A phenylalanine on a helix of the target, an HPt domain-containing protein from unclassified Gammaproteobacteria, lies where the hydrophobic side chains of a nanobody's CDR2 loop converge. What should a binder put around it? All the structures and effects that follow come from computation, not from experiment.

The target: MINLNYLKTIFGDDQKEINEFLNLFVNSAQKSVQEIEQATQNKNVRLLKFQLHKLKGSAGNSGFVKLADVCQQAEDHIEQQDWTLIARDCLEIKNYILRLENEVAKKSIACS

The starting nanobody: QVQLQESGGGLVQAGGSLRLSCAASGNPISDLAIGWYRQAPGKEREFVAAIFPGDLIFYADSVKGRFTISRDNAKNTVYLQMNSLKPEDTAVYYCASLPRGYWGQGTQVTVSS

Backbone model:
Amino acid sequence: MINLNYLKTIFGDDQKEINEFLNLFVNSAQKSVQEIEQATQNKNVRLLKFQLHKLKGSAGNSGFVKLADVCQQAEDHIEQQDWTLIARDCLEIKNYILRLENEVAKKSIACS
Amino acid sequence: QVQLQESGGGLVQAGGSLRLSCAASGNPISDLAIGWYRQAPGKEREFVAAIFPGDLIFYADSVKGRFTISRDNAKNTVYLQMNSLKPEDTAVYYCASLPRGYWGQGTQVTVSS
Repeated sequence: MINLNYLKTIFGDDQKEINEFLNLFVNSAQKSVQEIEQATQNKNVRLLKFQLHKLKGSAGNSGFVKLADVCQQAEDHIEQQDWTLIARDCLEIKNYILRLENEVAKKSIACS
Repeated sequence: QVQLQESGGGLVQAGGSLRLSCAASGNPISDLAIGWYRQAPGKEREFVAAIFPGDLIFYADSVKGRFTISRDNAKNTVYLQMNSLKPEDTAVYYCASLPRGYWGQGTQVTVSS
């Protein structure tokens, strides 16, 4: 799920900087997940669209293509007003970020 | 096709400040990931800072706390505010669209001791 070759085109071969970036991304994404969950629970369409668009942009440009695709899928389901599908998409996003957090933690331990 | 032009370089004494500009044309800056890189004579180009869509910002350790990257969508420009400059910051600074960039011509920053 982490595309190291892509990240190396940005940061070079500096694994310490790559790990620091990955931690920054995970922390930002976890905050976005909290906002997405709250907006979904409250059916706050404006906030939900804002947070999904933000996460899609940062994920796509960081090489997390699958995560960006799920964010786009959730935006499409908002346009259809299908709250069952929106809730499923938001859970998929949350689970993706939890797995990514685990992957980043493993890399930080290995490098220390 | 994105075109990028750096400006704002110059000669400054250690401890001083400069603001670099990266003006974009062709695409809205809000859709681009923009990075600053620098290259000193005889050294490889190194990463300095980046700003991603959604305003996720990342800095190299060597510049954290001294440099600030920002974006002005109305001017289609990314800025690098460089404070507390050191002689080791002397380099040609480039902005680029990420991950594979169109690069500007670069702007020289010289920090005298």

Both chains are numbered sequentially, with no antibody scheme. That phenylalanine is the target's Phe21, met by the binder's Phe52, Leu56 and Phe58. CDR3 and part of the framework rest on the target's Tyr6, Ile10 and Phe11, while the binder's Asp61 and Lys64 form salt bridges with the target's Lys16 and Glu20, respectively. Each mutant is compared with the incumbent, the best design so far.

## Tryptophan at 58

The binder's Phe58 lies against the target's Phe11, Glu17, Glu20, Phe21 and Leu24. True or false: F58W would cost the binder some predicted binding. True, and a great deal. The mutant finds no reliable placement on the target, perhaps because a double ring is too bulky for a space that fits a single one.

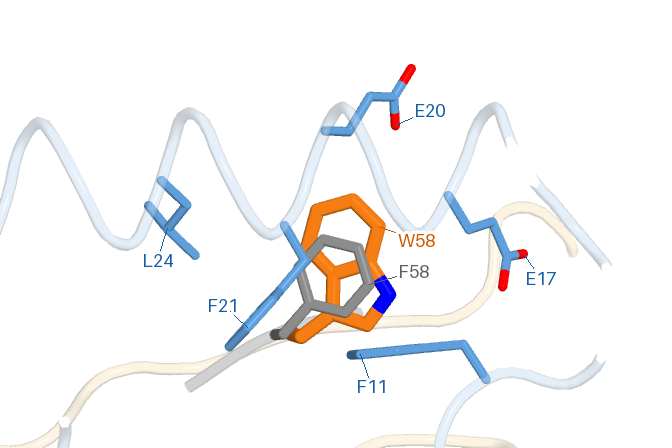
F58W among the target's Phe11, Glu17, Glu20, Phe21 and Leu24, with the old side chain gray, the new one orange and target residues blue. In every panel, a dashed line is a polar contact in that particular model; the text counts only contacts that most of the models share.

## Glutamine at 99

In CDR3, Pro99 rests on the target's Tyr6. Is predicted binding preserved in the P99Q mutant? No, it is sharply reduced, and no convincing complex emerges. Glutamine may give up proline's stiffness and ring contact without supplying anything in return.

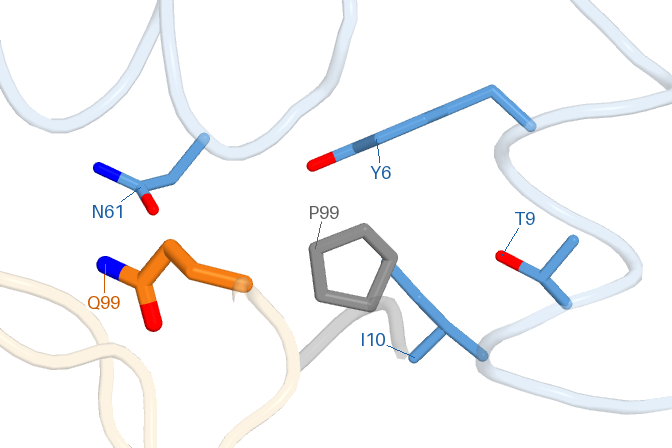
P99Q, overlaid on the earlier design's pose, near the target's Tyr6, Thr9, Ile10 and Asn61.

## Tyrosine at 58

Would F58Y, adding a hydroxyl to the ring that lies between the target's Phe11 and Leu24, tighten or loosen the modelled grip? Loosen it. Tyrosine keeps most of the packing and forms a hydrogen bond with the target's Glu20, but loses touch with Glu17. The new bond probably fails to repay the cost of fitting a polar group into a snug site.

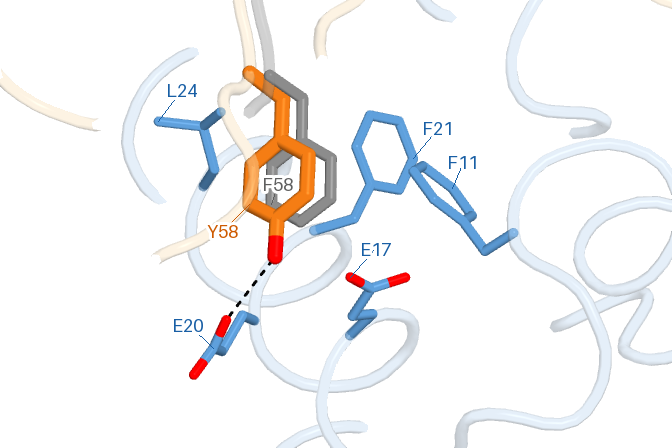
F58Y with the target's Phe11, Glu17, Glu20, Phe21 and Leu24.

## Phenylalanine at 56

The binder's Leu56 sits against the target's Phe21, Leu24, Phe25 and Ser58. After L56F, does predicted binding go down? Yes, it does. The ring keeps those neighbours and reaches the target's Ser28 too, so the contacts alone do not explain the loss. A flat, larger side chain may simply fit less comfortably.

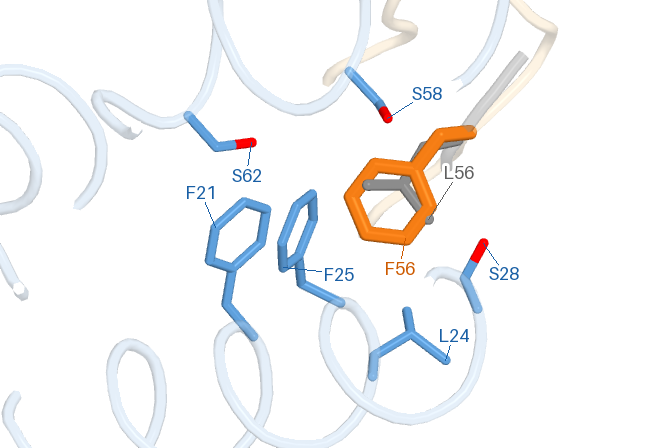
L56F beside the target's Phe21, Leu24, Phe25, Ser28, Ser58 and Ser62.

## Leucine at 52

The binder's Phe52 touches the target's Phe21 and Asn61. Does F52L strengthen or weaken the predicted complex? It weakens it severely, leaving the binder's position uncertain. Leucine is hydrophobic too, which suggests that the ring's reach or flat face matters here.

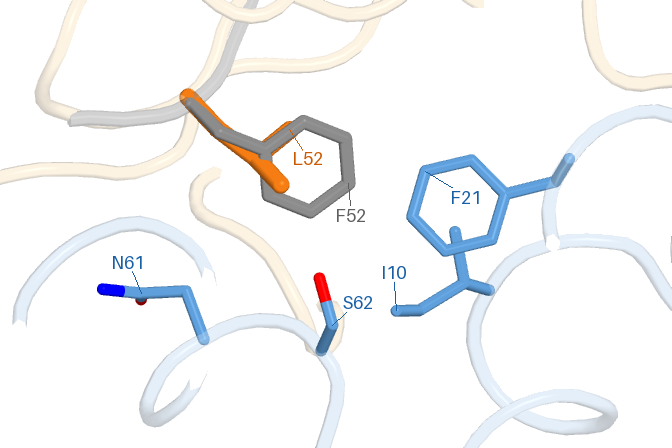
F52L, overlaid on the earlier design's pose, near the target's Ile10, Phe21, Asn61 and Ser62.

## Threonine at 56

L56T puts a small, partly polar residue where leucine meets the target's Phe21, Leu24, Phe25 and Ser58. Is this mutant worth pursuing? No, it is predicted to bind far worse, with no dependable docking. Threonine is probably too short and too polar to cover this oily patch.

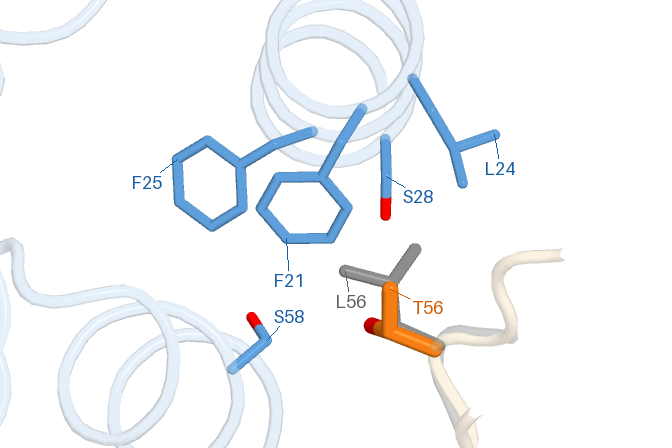
L56T, overlaid on the earlier design's pose, by the target's Phe21, Leu24, Phe25, Ser28 and Ser58.

## Arginine at 99

True or false: P99R, replacing the proline that rests on the target's Tyr6, would cost some predicted binding. False; it gains, and this mutant becomes the incumbent. Arginine trades the Tyr6 contact for a hydrogen bond to the backbone of the target's Gly60. Since glutamine can also donate hydrogen bonds yet fares badly, arginine's longer reach or positive charge is the likely difference.

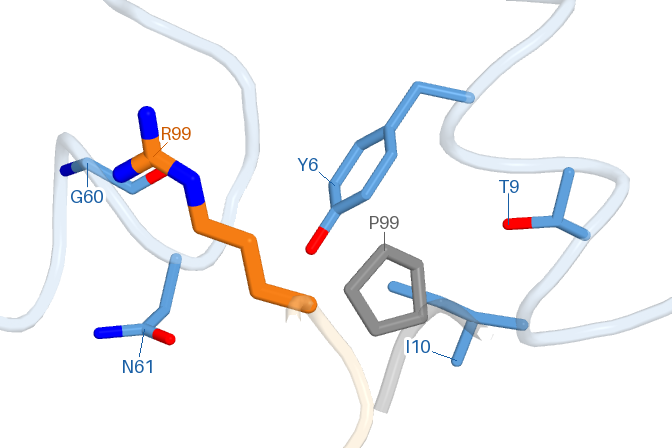
P99R with the target's Tyr6, Thr9, Ile10, Gly60 and Asn61.

## Lysine at 98

Next door in the incumbent, which now carries Arg99, Leu98 leans on the target's Ile10. Is predicted binding preserved with L98K? No, it falls steeply, and the complex cannot be modelled with confidence. A charged tip is presumably a poor partner for isoleucine, and it may also repel the binder's own Arg99.

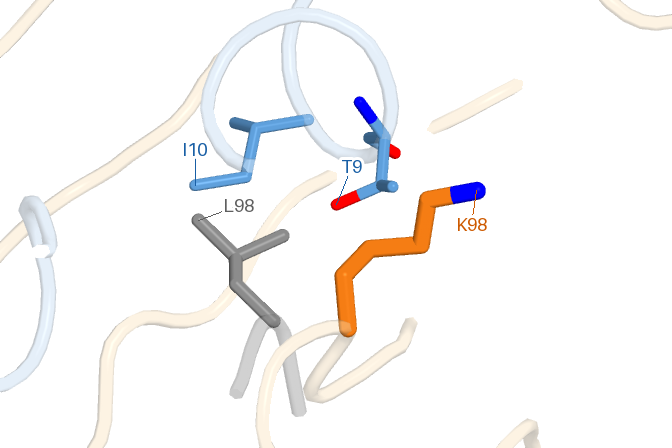
L98K beside the target's Thr9 and Ile10.

## Valine at 29

Ile29, in CDR1, has no lasting contact with the target. Would I29V tighten or loosen the modelled grip? Neither, most likely, so the incumbent stays. Valine also remains clear of the target. Elsewhere, the binder's Arg99 picks up a contact with the target's Asn61 as its Pro53 drops one, with no evident net effect.

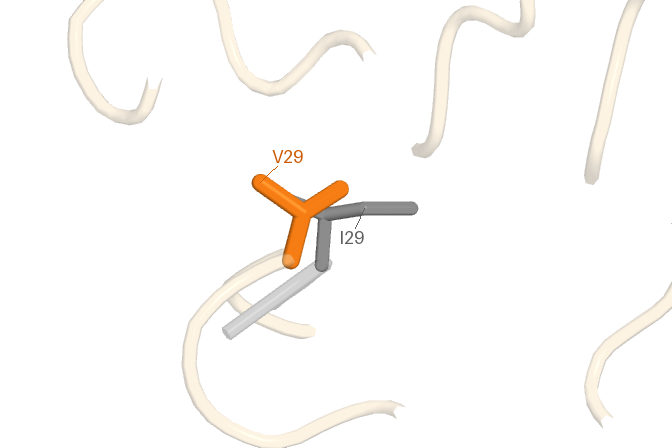
I29V, with no target residue near enough to draw.

## Threonine at 56, with Arg99

In the incumbent, Leu56 touches the target's Phe21, Leu24 and Phe25. Does predicted binding go down when L56T is made in this background? Yes, a long way, and again no trustworthy arrangement appears. The gain in CDR3 apparently cannot make up for lost hydrophobic cover in CDR2.

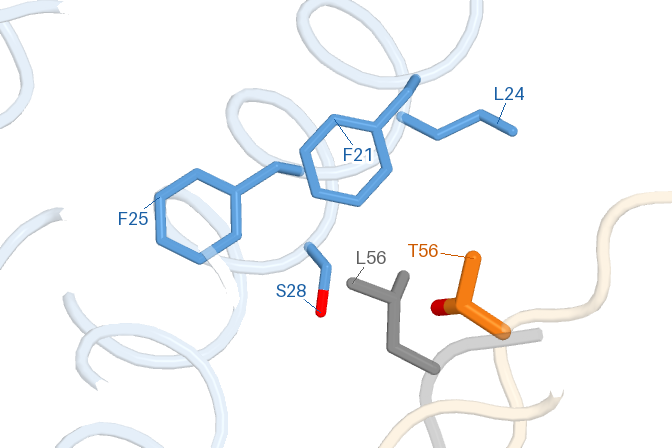
L56T near the target's Phe21, Leu24, Phe25 and Ser28.

## Lysine at 58

The neighbours of the binder's Phe58 include the target's acidic Glu17 and Glu20, as well as Phe11, Phe21 and Leu24. Does F58K strengthen or weaken the modelled complex? It weakens it greatly, and the binder finds no settled position. Whatever lysine offers the glutamates, it seems unable to replace a ring against the hydrophobic residues.

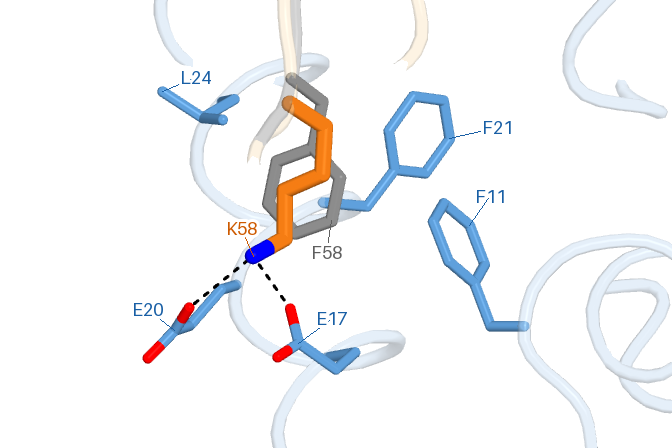
F58K among the target's Phe11, Glu17, Glu20, Phe21 and Leu24.

## Asparagine at 56

L56N keeps roughly the outline of the leucine facing the target's Phe21, Leu24 and Phe25, but ends in an amide. Is it worth pursuing? No, predicted binding is far worse, with no credible placement. Similar shape seems insufficient, probably because the amide must shed water and finds little to bond with.

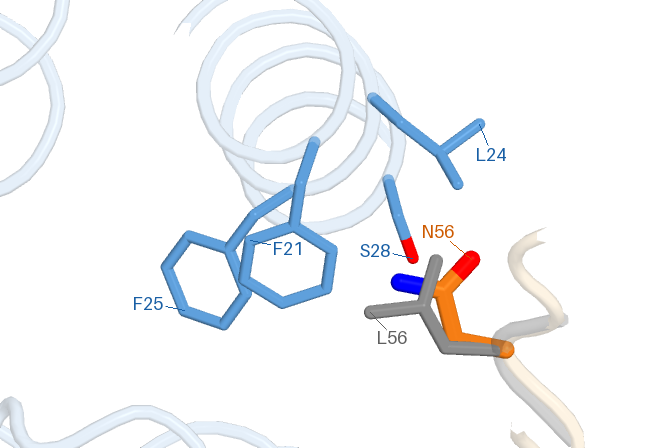
L56N, overlaid on the earlier design's pose, by the target's Phe21, Leu24, Phe25 and Ser28.

## Methionine at 52

True or false: F52M, removing the ring that meets the target's Phe21 and Asn61, would cost some predicted binding. True, though the loss is milder than with leucine. Methionine still touches both residues. Its long, flexible chain may span the gap better than leucine does, while packing less well than a ring.

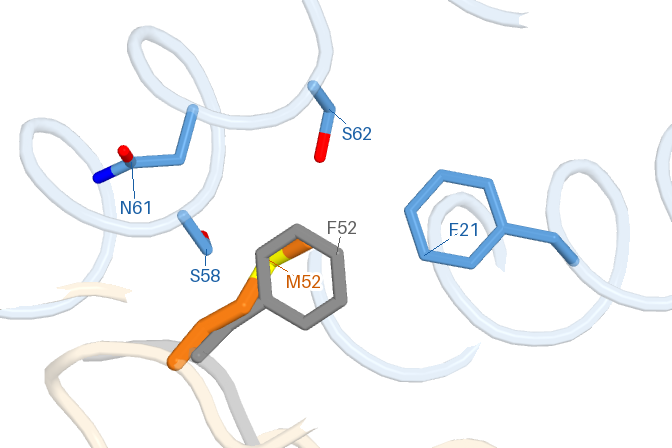
F52M with the target's Phe21, Ser58, Asn61 and Ser62.

## Aspartate at 100

Arg100, in CDR3, makes no sustained contact with the target, and R100D reverses its charge. Is predicted binding preserved? Preserved and improved, so the incumbent now carries both P99R and R100D. Aspartate stays off the target too, although the binder's framework Phe47 gains a contact with the target's Ile10. The contacts offer little explanation; removing a positive charge beside Arg99 might help the loop settle.

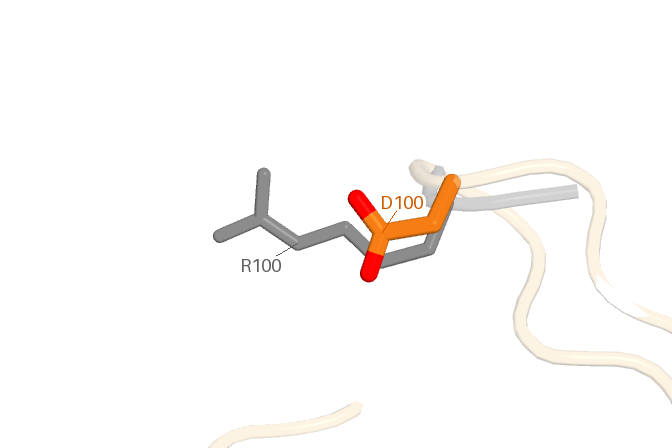
R100D, with no target residue close enough to show.

## Leucine at 52, with Arg99 and Asp100

Phe52 still meets the target's Phe21 and Asn61. With both CDR3 changes in place, would F52L tighten or loosen the modelled grip? Loosen it drastically, once more without a well-defined complex. Leucine's short, branched shape seems a poor substitute in either background.

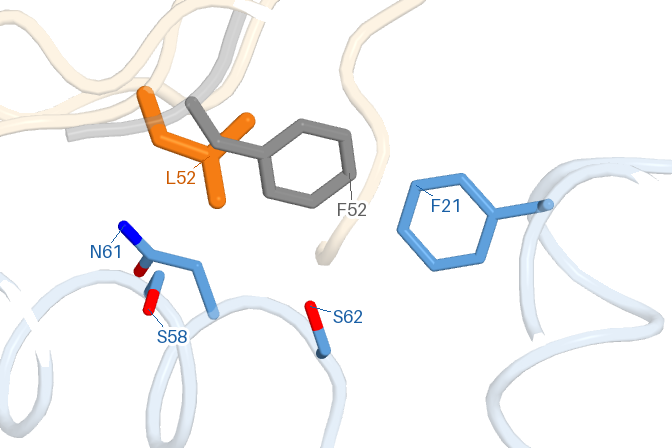
F52L near the target's Phe21, Ser58, Asn61 and Ser62.

## Isoleucine at 56

L56I moves the branch point of the side chain lying on the target's Phe21, Leu24 and Phe25. Does predicted binding go down? No, it stays about level, and the incumbent is kept. Isoleucine holds on to Phe21 and Phe25 and exchanges Leu24 for Ser28. The backbone of the binder's Asp31 gains a hydrogen bond to the target's Asn61, while its Phe47 loses the target's Ile10. Matching leucine's size and hydrophobicity appears to be enough.

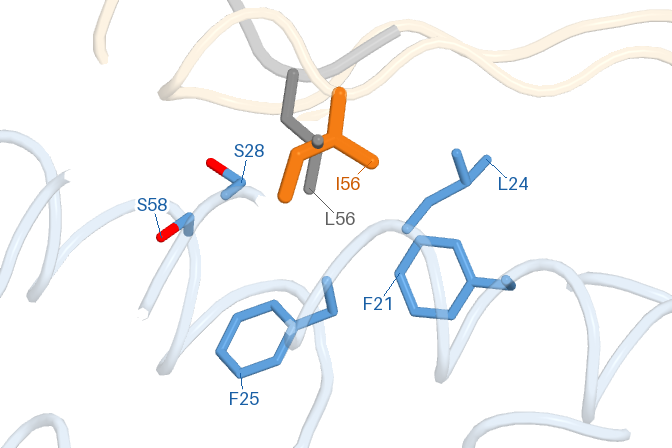
L56I with the target's Phe21, Leu24, Phe25, Ser28 and Ser58.

## Valine at 29, with Arg99 and Asp100

The binder's Ile29 remains out of steady contact with the target. Does I29V strengthen or weaken this predicted complex? It does neither to any clear degree, and the change is not kept. Valine likewise engages nothing on the target, so trimming one carbon here probably matters little.

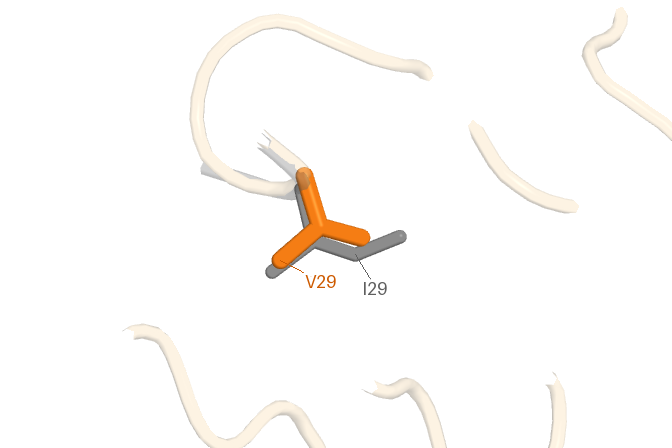
I29V, with no target residue within drawing distance.

## What the target asks of a binder

The best design overall carries P99R and R100D. It is predicted to bind far better than the starting nanobody, though its modelled interface is only moderately certain.

Its sequence: QVQLQESGGGLVQAGGSLRLSCAASGNPISDLAIGWYRQAPGKEREFVAAIFPGDLIFYADSVKGRFTISRDNAKNTVYLQMNSLKPEDTAVYYCASLRDGYWGQGTQVTVSS

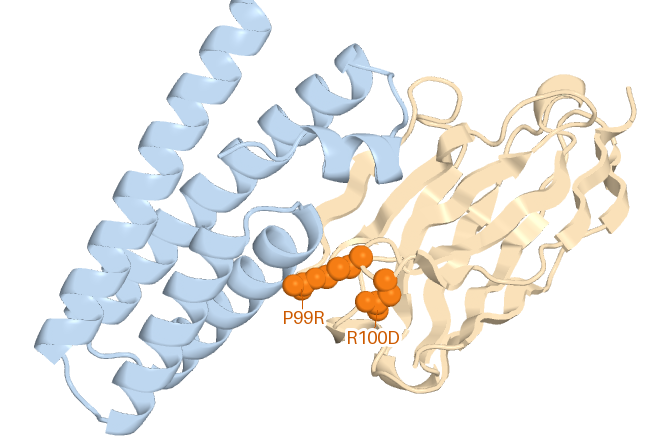
The whole final complex, with the target pale blue, the binder pale orange and the side chains changed by P99R and R100D as orange spheres.

So what do the predictions favor? Above all, a closely fitted hydrophobic CDR2 around the target's Phe21: phenylalanine at binder positions 52 and 58, and leucine or isoleucine at 56. In CDR3 they favor leucine over lysine at 98, against the target's Ile10, and arginine at 99, which in the final model lies on the target's Asn61. Aspartate is preferred to arginine at 100, apparently for indirect reasons, while 29 accepts isoleucine or valine.

The supporting contacts remain untested by any change. The binder's Ala33 and Pro53 meet the target's Asn61, its Phe47 covers the target's Ile10 and Phe11, its Tyr37 bonds to the backbone of that Ile10, and its Lys64 pairs with the target's Glu20.

The predictions argue against larger rings at 56 and 58, giving up the ring at 52, glutamine at 99, and polar or charged groups at 56, 58 and 98. On this surface, an extra contact or hydrogen bond is not expected to make up for a poorer hydrophobic fit.